The target is a glutathione peroxidase from a Gammaproteobacteria bacterium, a member of an enzyme family that reduces peroxides.

Target sequence: MEPNIYSINFQDSKEAEKNLEEYKGKYILIVNVASKCGLTPQYKGLKQIQDSYEKDLQVIGFPCNQFMGQEPGTDEEIQTFCKTKYDVNFPVMKKIEVNGSNTHPLYEYLKSEKTGILTEAIKWNFTKFLVDRDGNVIKRYSPQTEPSEIEEELKDIIE

Starting design, a 63-residue minibinder: QDYLDEFTDEEFIRMIRYMAEMLREYYERGGDEFWTEEEFRFFLKDFIFLMRAYLEKLLRRLQ

Structure prediction before any mutation:
């Protein structure tokens, strides 16, 4: 049986069970995030992407503490940070692991890309994955790819 | 740090180059308008950390 991304469960910041089923038909931009990273200002551009494509795309953040320990807070502290410092307007989920023996199933799926590079580890905070309207992972963006660059590509992809 | 062992030379160079460009923009745009002081401190911490990691990798090759 072929796995699909929509059936993979994860938790929101209050431990409620979620999956991507509610976003079926939209593009999805999945990003591992951190509050104390040199790249944390990318939240500004991610918010801009969400604003620009409210109908056609959903940004979703997954906090992760595995890179220099830059997301040490509780899930509640992370929510407060996102709202008060960057006015984040997209869902930020419960903190997870993206590498190692306790990698969350969603990130095992994202890293396994059936048509591309297999089993490549997440290299840093703010690595991005673009999922199309049918649930196919179509693009992986490096941490140094600015959200504004992604937004320019989205004009060609969505429009 | 186990995740740094997975960085190739090219990946280190790309990240360091990117961060050097961010620093250049910071100074050209008048600093405070580009980042808050807290954002700048996080940037410097990461930049120094990555530069040290790459230098240590290069030093090991000289041994």
């Amino acid at each position: 049986m072929e796995p699909n991304i929509y059936s993979i469960n994860f938790q929101d910041s209050k431990e409620a069970e979620k999956n991507l089923e509610e976003y079926k038909g939209k593009y999805i931009l999945i990003v591992n995030v951190a509050s104390k990273c040199g790249l944390t200002p990318q939240y500004k551009g991610l918010k801009q992407i969400q604003d620009s494509y409210e109908k056609d795309l959903q940004v979703i953040g997954f906090p992760c503490n595995q890179f220099m320990g830059q997301e040490p807070g509780t899930d509640e502290e992370i929510q407060t940070f996102c709202k008060t410092k960057y006015d984040v307007n997209f869902p930020v989920m419960k903190k997870i692991e993206v590498n190692g023996s306790n990698t969350h199933p969603l990130y095992e799926y994202l890293k396994s890309e059936k048509t591309g590079i297999l089993t490549e580890a997440i290299k840093w905070n703010f690595t991005k994955f673009l999922v199309d309207r049918d649930g196919n992972v179509i693009k992986r963006y490096s941490p140094q790819t600015e959200p504004s660059e992604i937004e320019e590509e989205l004009k060609d992809i969505i429009e | 740090q186990d995740y740094l062992d997975e960085f190739t030379d090219e990946e280190f160079i790309r990240m360091i180059r990117y961060m050097a460009e961010m620093l250049r923009e910071y100074y050209e745009r008048g600093g405070d308008e580009f980042w808050t002081e807290e954002e700048f401190r996080f940037f410097l911490k990461d930049f120094i950390f990555l530069m040290r990691a790459y230098l240590e990798k290069l030093l090991r090759r000289l041994q």

The target site consists mostly of loops. It offers nonpolar surface at L39, P41, F67, M68, W124 and P143, exposed backbone around K36 to G38, and polar groups at Q70, Y86, K123, Q144 and E146. The binder meets it with three helices and their connecting loops. All structures and outcomes here are computed, with binding judged from the scores of predicted interfaces rather than from measurement.

The first variant changes the binder's E to R at position 37 and is predicted to be helpful. Neither side chain on helix 3 touches the target steadily. Elsewhere, binder E6 gains contact with target A121, while binder K45 loses its packing against target M68. The charge reversal may act indirectly, but the contacts leave the gain unexplained. This variant becomes the current lead.

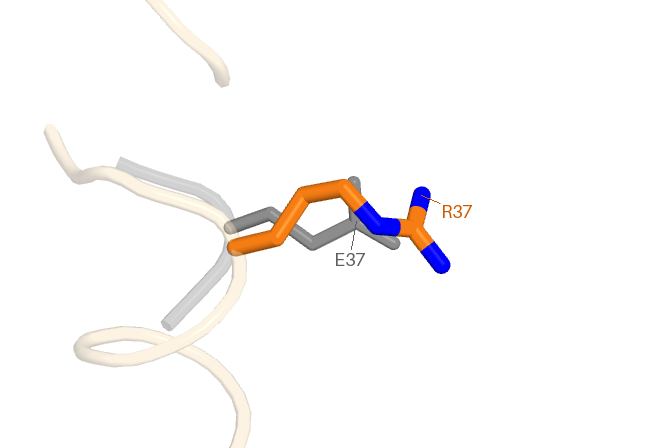
E to R at position 37, with no target residue near enough to draw; close-ups show old side chains in gray, new ones in orange and target residues in blue. Here and below, any dashes link polar atoms that lie close in one sampled model; the discussion ignores those that don't recur across predictions.

Changing E to W at position 6 and F to S at position 49 is predicted to be very harmful. In the current lead, E6 lies against target A121 and K123 and hydrogen-bonds to the latter through its backbone, while F49 covers target M68 and W124. The variant cannot be placed with confidence, and either substitution could be responsible.

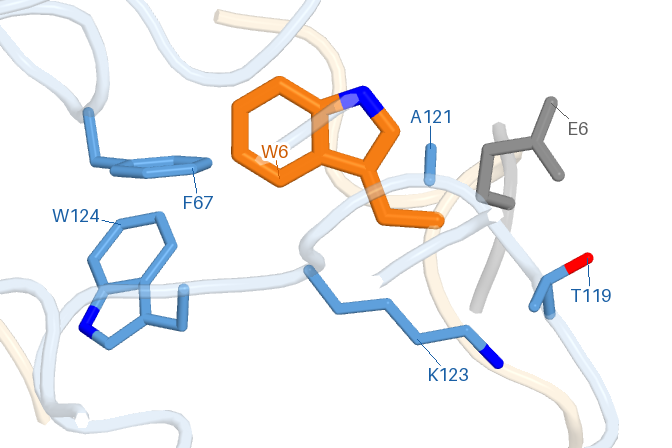
E to W at position 6, beside target F67, A121, K123 and W124.

With Y to F at position 3 and E to K at position 39, the design is far inferior by the score. The ring at position 3 still meets target F67 and W124 but has no hydroxyl to bond to the backbone of M68. K39 touches target Y86, giving up glutamate's hydrogen bond to it and its contact with P41. Either lost bond may matter.

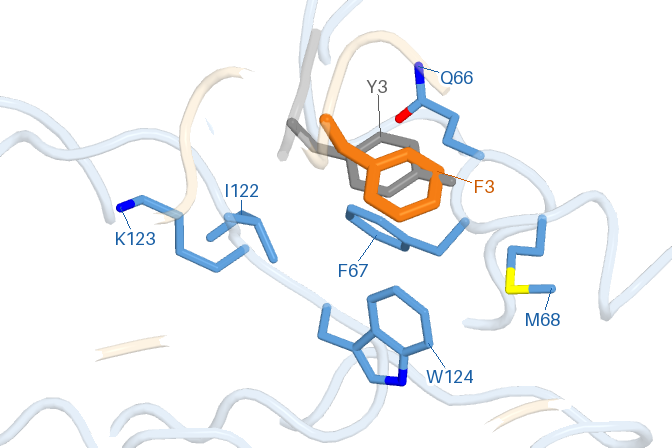
Y to F at position 3, near target F67, M68 and W124.

Substituting Q to M at position 1 is predicted to be harmful. Neither terminal residue makes a lasting target contact. Binder W35 leaves target P41, but the link to so distant a substitution is unclear.

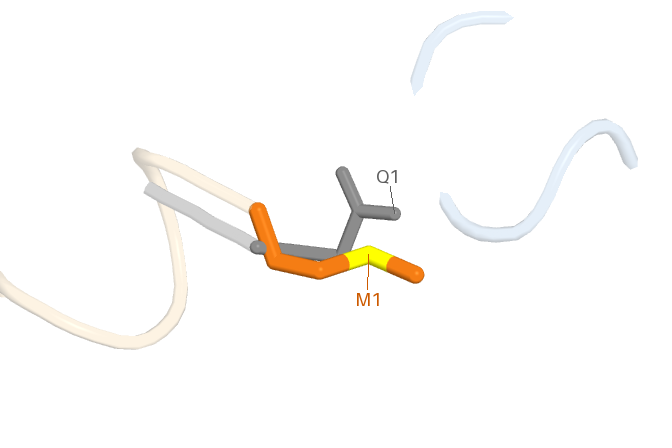
Q to M at position 1, with no target residue close enough to show.

The pair Y to R at position 18 and F to V at position 43 is superior by the score. On helix 2, tyrosine lay against target L39, Q144 and E146, hydrogen-bonding to Q42 and E146. Arginine stays against Q144 and forms a salt bridge with E146, and binder M19 now reaches target L39. On helix 3, valine sits against target G38, which phenylalanine only grazed. Charge pairing and a closer fit are both plausible contributors, and both substitutions enter the current lead.

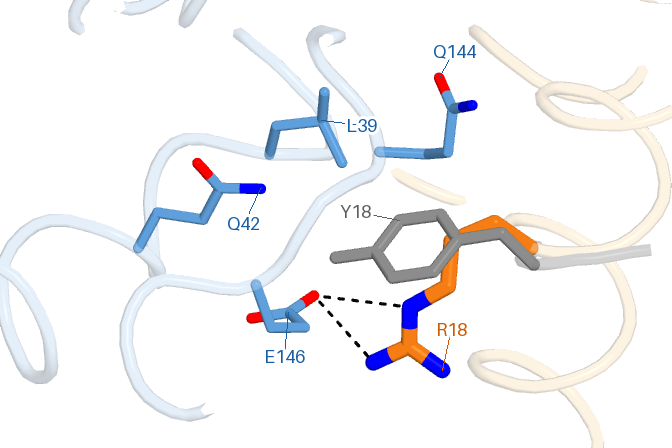
Y to R at position 18, with target L39, Q42, Q144 and E146.

A variant with E to L at position 39 and L to E at position 50 is predicted to be severely harmful. No reliable binding arrangement emerges. Leucine cannot reproduce E39's hydrogen bond to target Y86, and glutamate puts a charge where L50 rested on target W124. Either could destabilize the modelled complex.

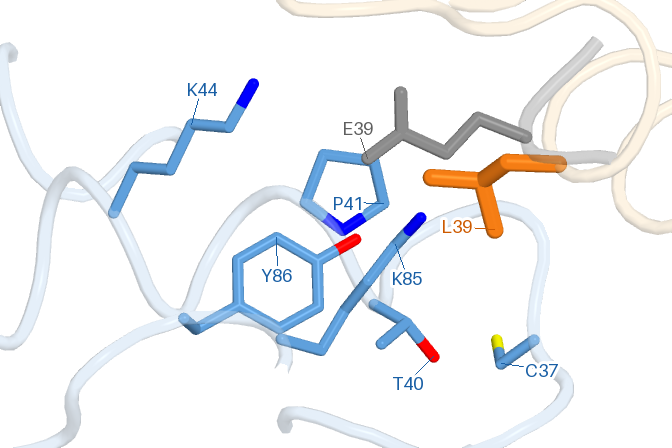
E to L at position 39, overlaid on the earlier pose, near target P41, K44, K85 and Y86.

M to H at position 19 is predicted to be harmless, with no clear gain. Histidine contacts target L39 as methionine did, suggesting some tolerance of polarity here. The current lead keeps methionine.

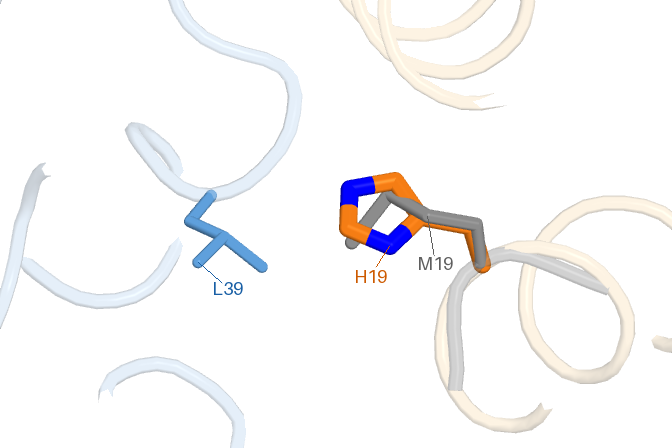
M to H at position 19, beside target L39.

Combining M to F at position 15 with L to N at position 50 gives a design far inferior by the score. M15 lay against target W124, P143 and Q144, and L50 against W124. The binder now adopts a different pose, with F15 at target M68 and N50 only brushing K36 to G38 and Q70. Disturbed packing around W124 is a likely cause, though the substitutions cannot be separated.

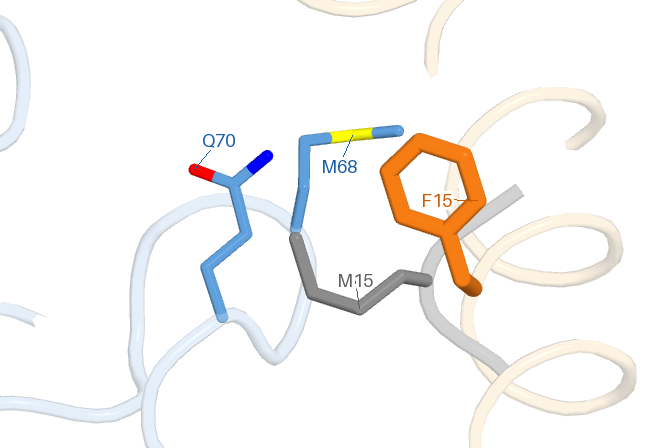
M to F at position 15, with the old binder overlaid on the new pose, near target M68 and Q70.

F to Q at position 42, together with K to Y at position 45, is predicted to be strongly harmful. Glutamine keeps contact with target K36 but loses C37, and tyrosine, like lysine, scarcely reaches target M68. Binder E39 gains a salt bridge to target K85. These modest changes do not readily explain so large a drop.

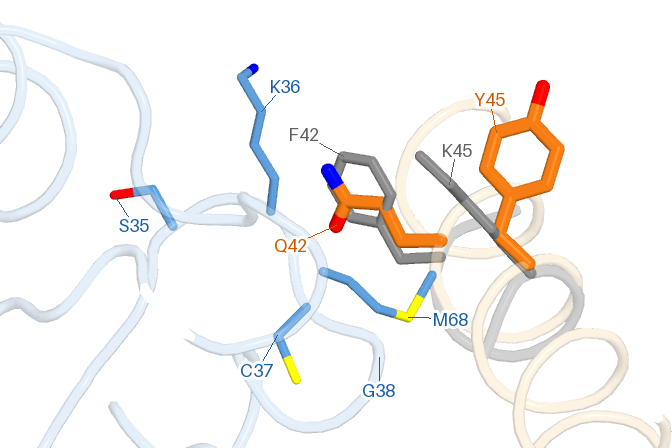
F to Q at position 42 and K to Y at position 45, near target K36, C37 and M68.

The variant carrying R to P at position 14 and F to L at position 42 is inferior by the score. Position 14 still touches target Q144, and position 42 still touches K36 and C37, although binder E6 loses its packing against target K123. Proline lacks a backbone amide hydrogen and may strain helix 2, but leucine could also contribute.

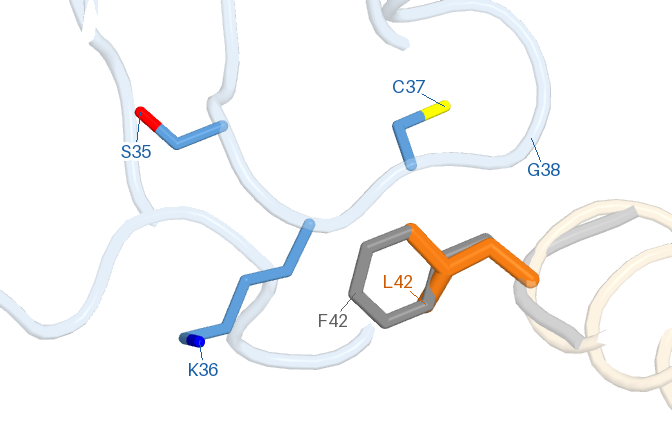
F to L at position 42, beside target S35 to G38.

For F to I at position 42 with D to F at position 46, the predicted effect is very harmful. Isoleucine retains target K36 and C37. Phenylalanine meets target W124 but cannot make aspartate's hydrogen bonds to Q70 and the G38 backbone. The pose shifts, and binder Y3 loses both W124 and its bond to the target's M68 backbone. Removing the polar anchor at position 46 is a plausible, though not isolated, cause.

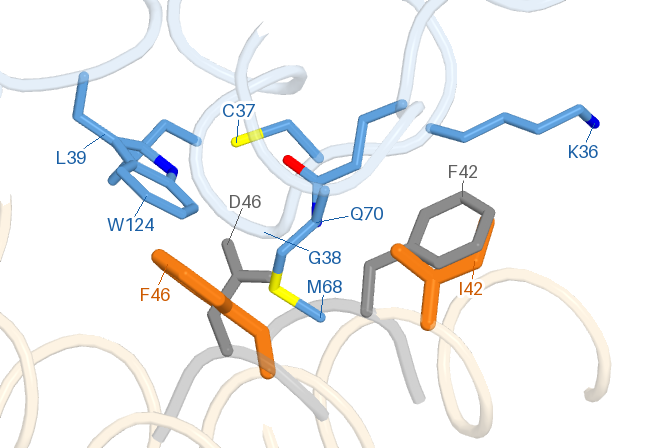
D to F at position 46 and F to I at position 42, near target K36, C37, G38, Q70 and W124.

Changing F to M at position 42 and F to Y at position 49 leaves the design inferior by the score. Methionine preserves the contacts with target K36 and C37, while tyrosine keeps M68 but loses W124. Binder Y3 again gives up W124 and its backbone hydrogen bond, and binder L4 meets W124 instead. This rearrangement of helix 1 may account for the decline.

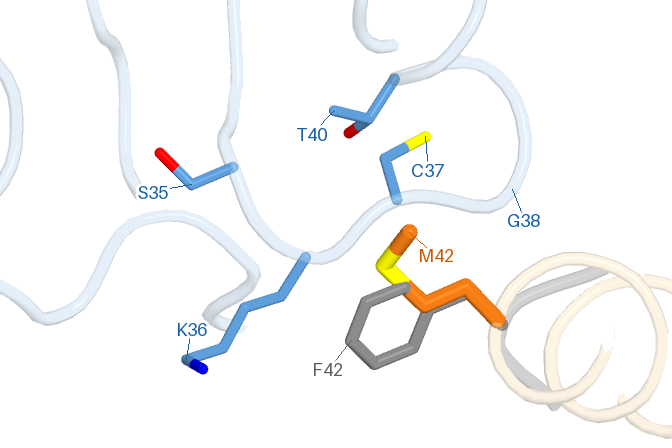
F to M at position 42, beside target K36, C37 and G38.

F to N at position 42 and K to R at position 45 are together predicted to be helpful. The small, polar asparagine still lies against target K36 and C37, and may suit this exposed loop. Arginine, where lysine hardly reached the target, hydrogen-bonds to the K36 backbone and rests against M68 and Q70. Both substitutions are carried into the current lead.

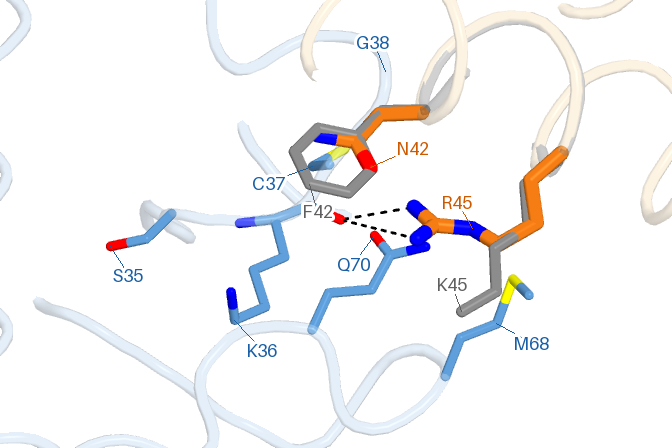
F to N at position 42 and K to R at position 45, with target K36, C37, M68 and Q70.

Introducing W to M at position 35 and F to E at position 49 is predicted to be harmless, leaving the score about level. The loop residue at position 35 loses a marginal contact with target P41, and E49 keeps target M68 but not W124. An aromatic ring therefore seems dispensable at position 49, at least in this combination. Neither substitution is adopted.

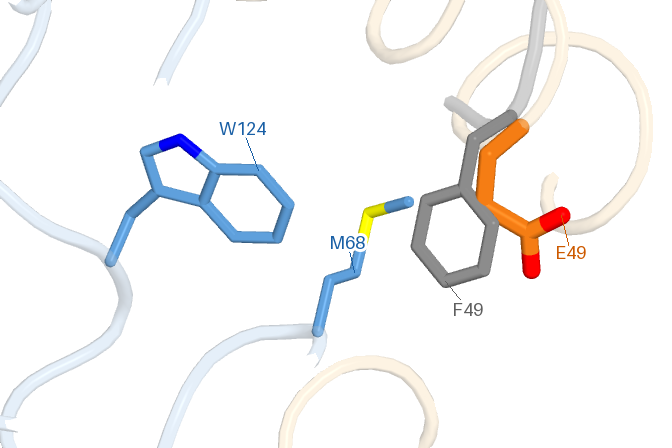
F to E at position 49, near target M68 and W124.

On its own, M to K at position 22 is inferior by the score. Lysine trades methionine's contact with target L39 for a salt bridge to E146, and binder D46 and L50 both lose W124. The added charge pair apparently does not repay the lost nonpolar packing.

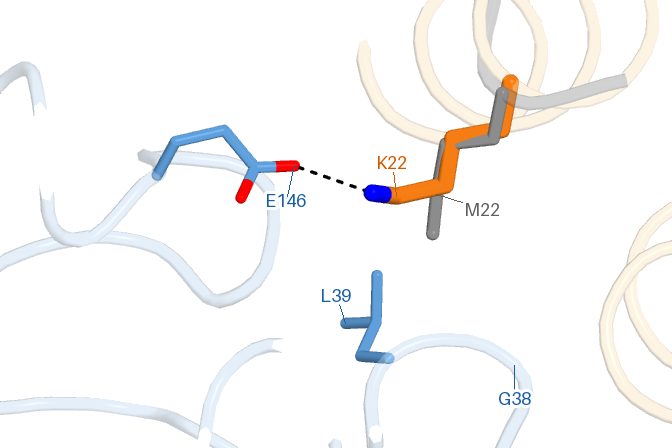
M to K at position 22, with target G38, L39 and E146.

M to Q at position 22 with N to Y at position 42 is predicted to be markedly harmful. Glutamine leaves target L39 and hydrogen-bonds to the G38 backbone, while tyrosine adds a hydrogen bond to target K36. Binder Y3 loses W124 and its bond to the M68 backbone, and binder E39 leaves target P41. The new bonds seem a poor exchange, and losing L39 echoes the lysine variant.

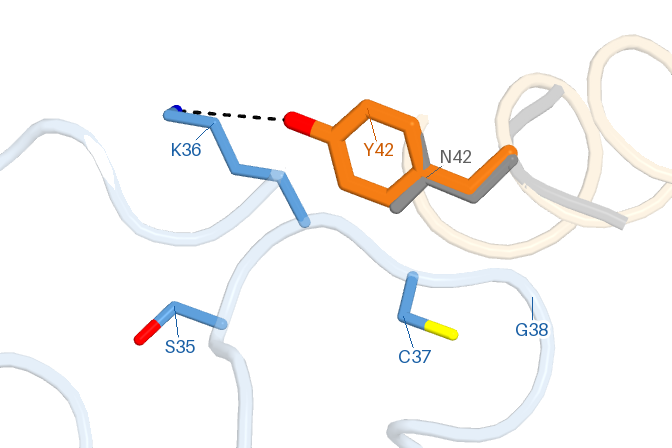
N to Y at position 42, beside target S35 to G38.

The substitution R to N at position 45 is predicted to be harmless, neither superior nor inferior. Asparagine only skims target M68, forfeiting Q70 and the hydrogen bond to the K36 backbone. Arginine's contacts thus appear inessential, which hints that N42 contributed to their earlier joint gain. The current lead retains R45.

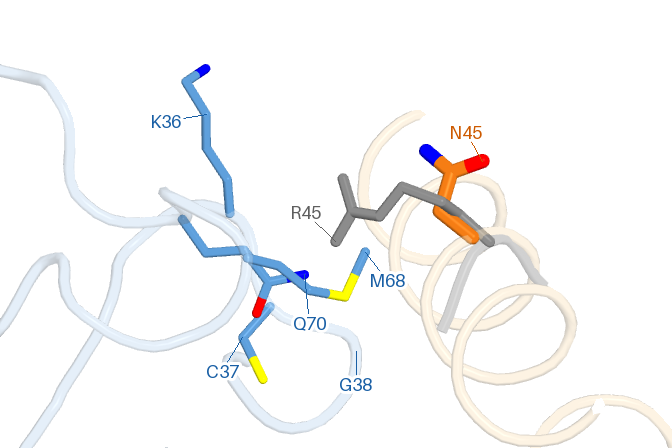
R to N at position 45, near target K36, M68 and Q70.

With M to Y at position 15 and F to W at position 34, the variant is far inferior by the score. Tyrosine hydrogen-bonds to target W124 and reaches L39 but loses P143, while the loop tryptophan only grazes target K44. Binder D46 and L50 lose W124. As with phenylalanine, a ring at position 15 may crowd this patch, although both were tested alongside other substitutions.

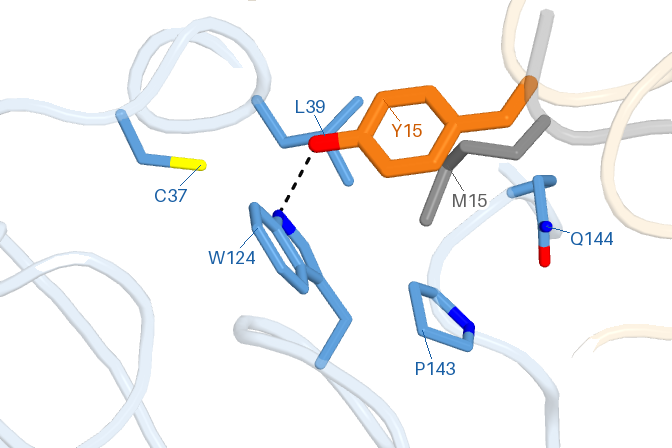
M to Y at position 15, with target L39, W124, P143 and Q144.

The best design overall carries Y to R at position 18, E to R at 37, F to N at 42, F to V at 43 and K to R at 45. It is far superior to the start by the score, and its interface is predicted with confidence.

Final sequence: QDYLDEFTDEEFIRMIRRMAEMLREYYERGGDEFWTREEFRNVLRDFIFLMRAYLEKLLRRLQ

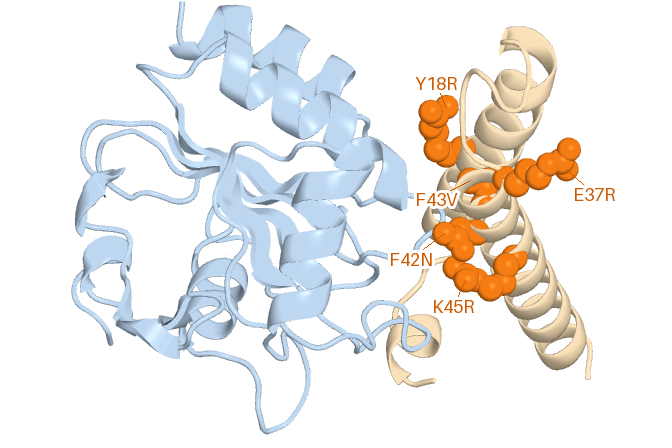
The final complex, with the target in pale blue, the binder in pale orange and side chains that differ from the start as orange spheres.

The predictions favor a binder that surrounds target W124 with Y3, F7, a flexible nonpolar M15 and an aliphatic L50, and covers target L39 with a nonpolar M22. They favor keeping the hydrogen bonds from binder Y3 to the target's M68 backbone, from D46 to G38 and Q70, and from E39 to Y86. The best design also pairs binder R18 with target E146 and binder E11 with target K123, and sets small side chains, N42 and V43, against the target's K36 to G38 loop. Binder positions 19, 35, 45 and 49 tolerate some substitutions. The predictions disfavor rings at position 15, polar residues at 22 and 50, and new polar contacts bought at the expense of existing packing, although much of this evidence comes from paired substitutions.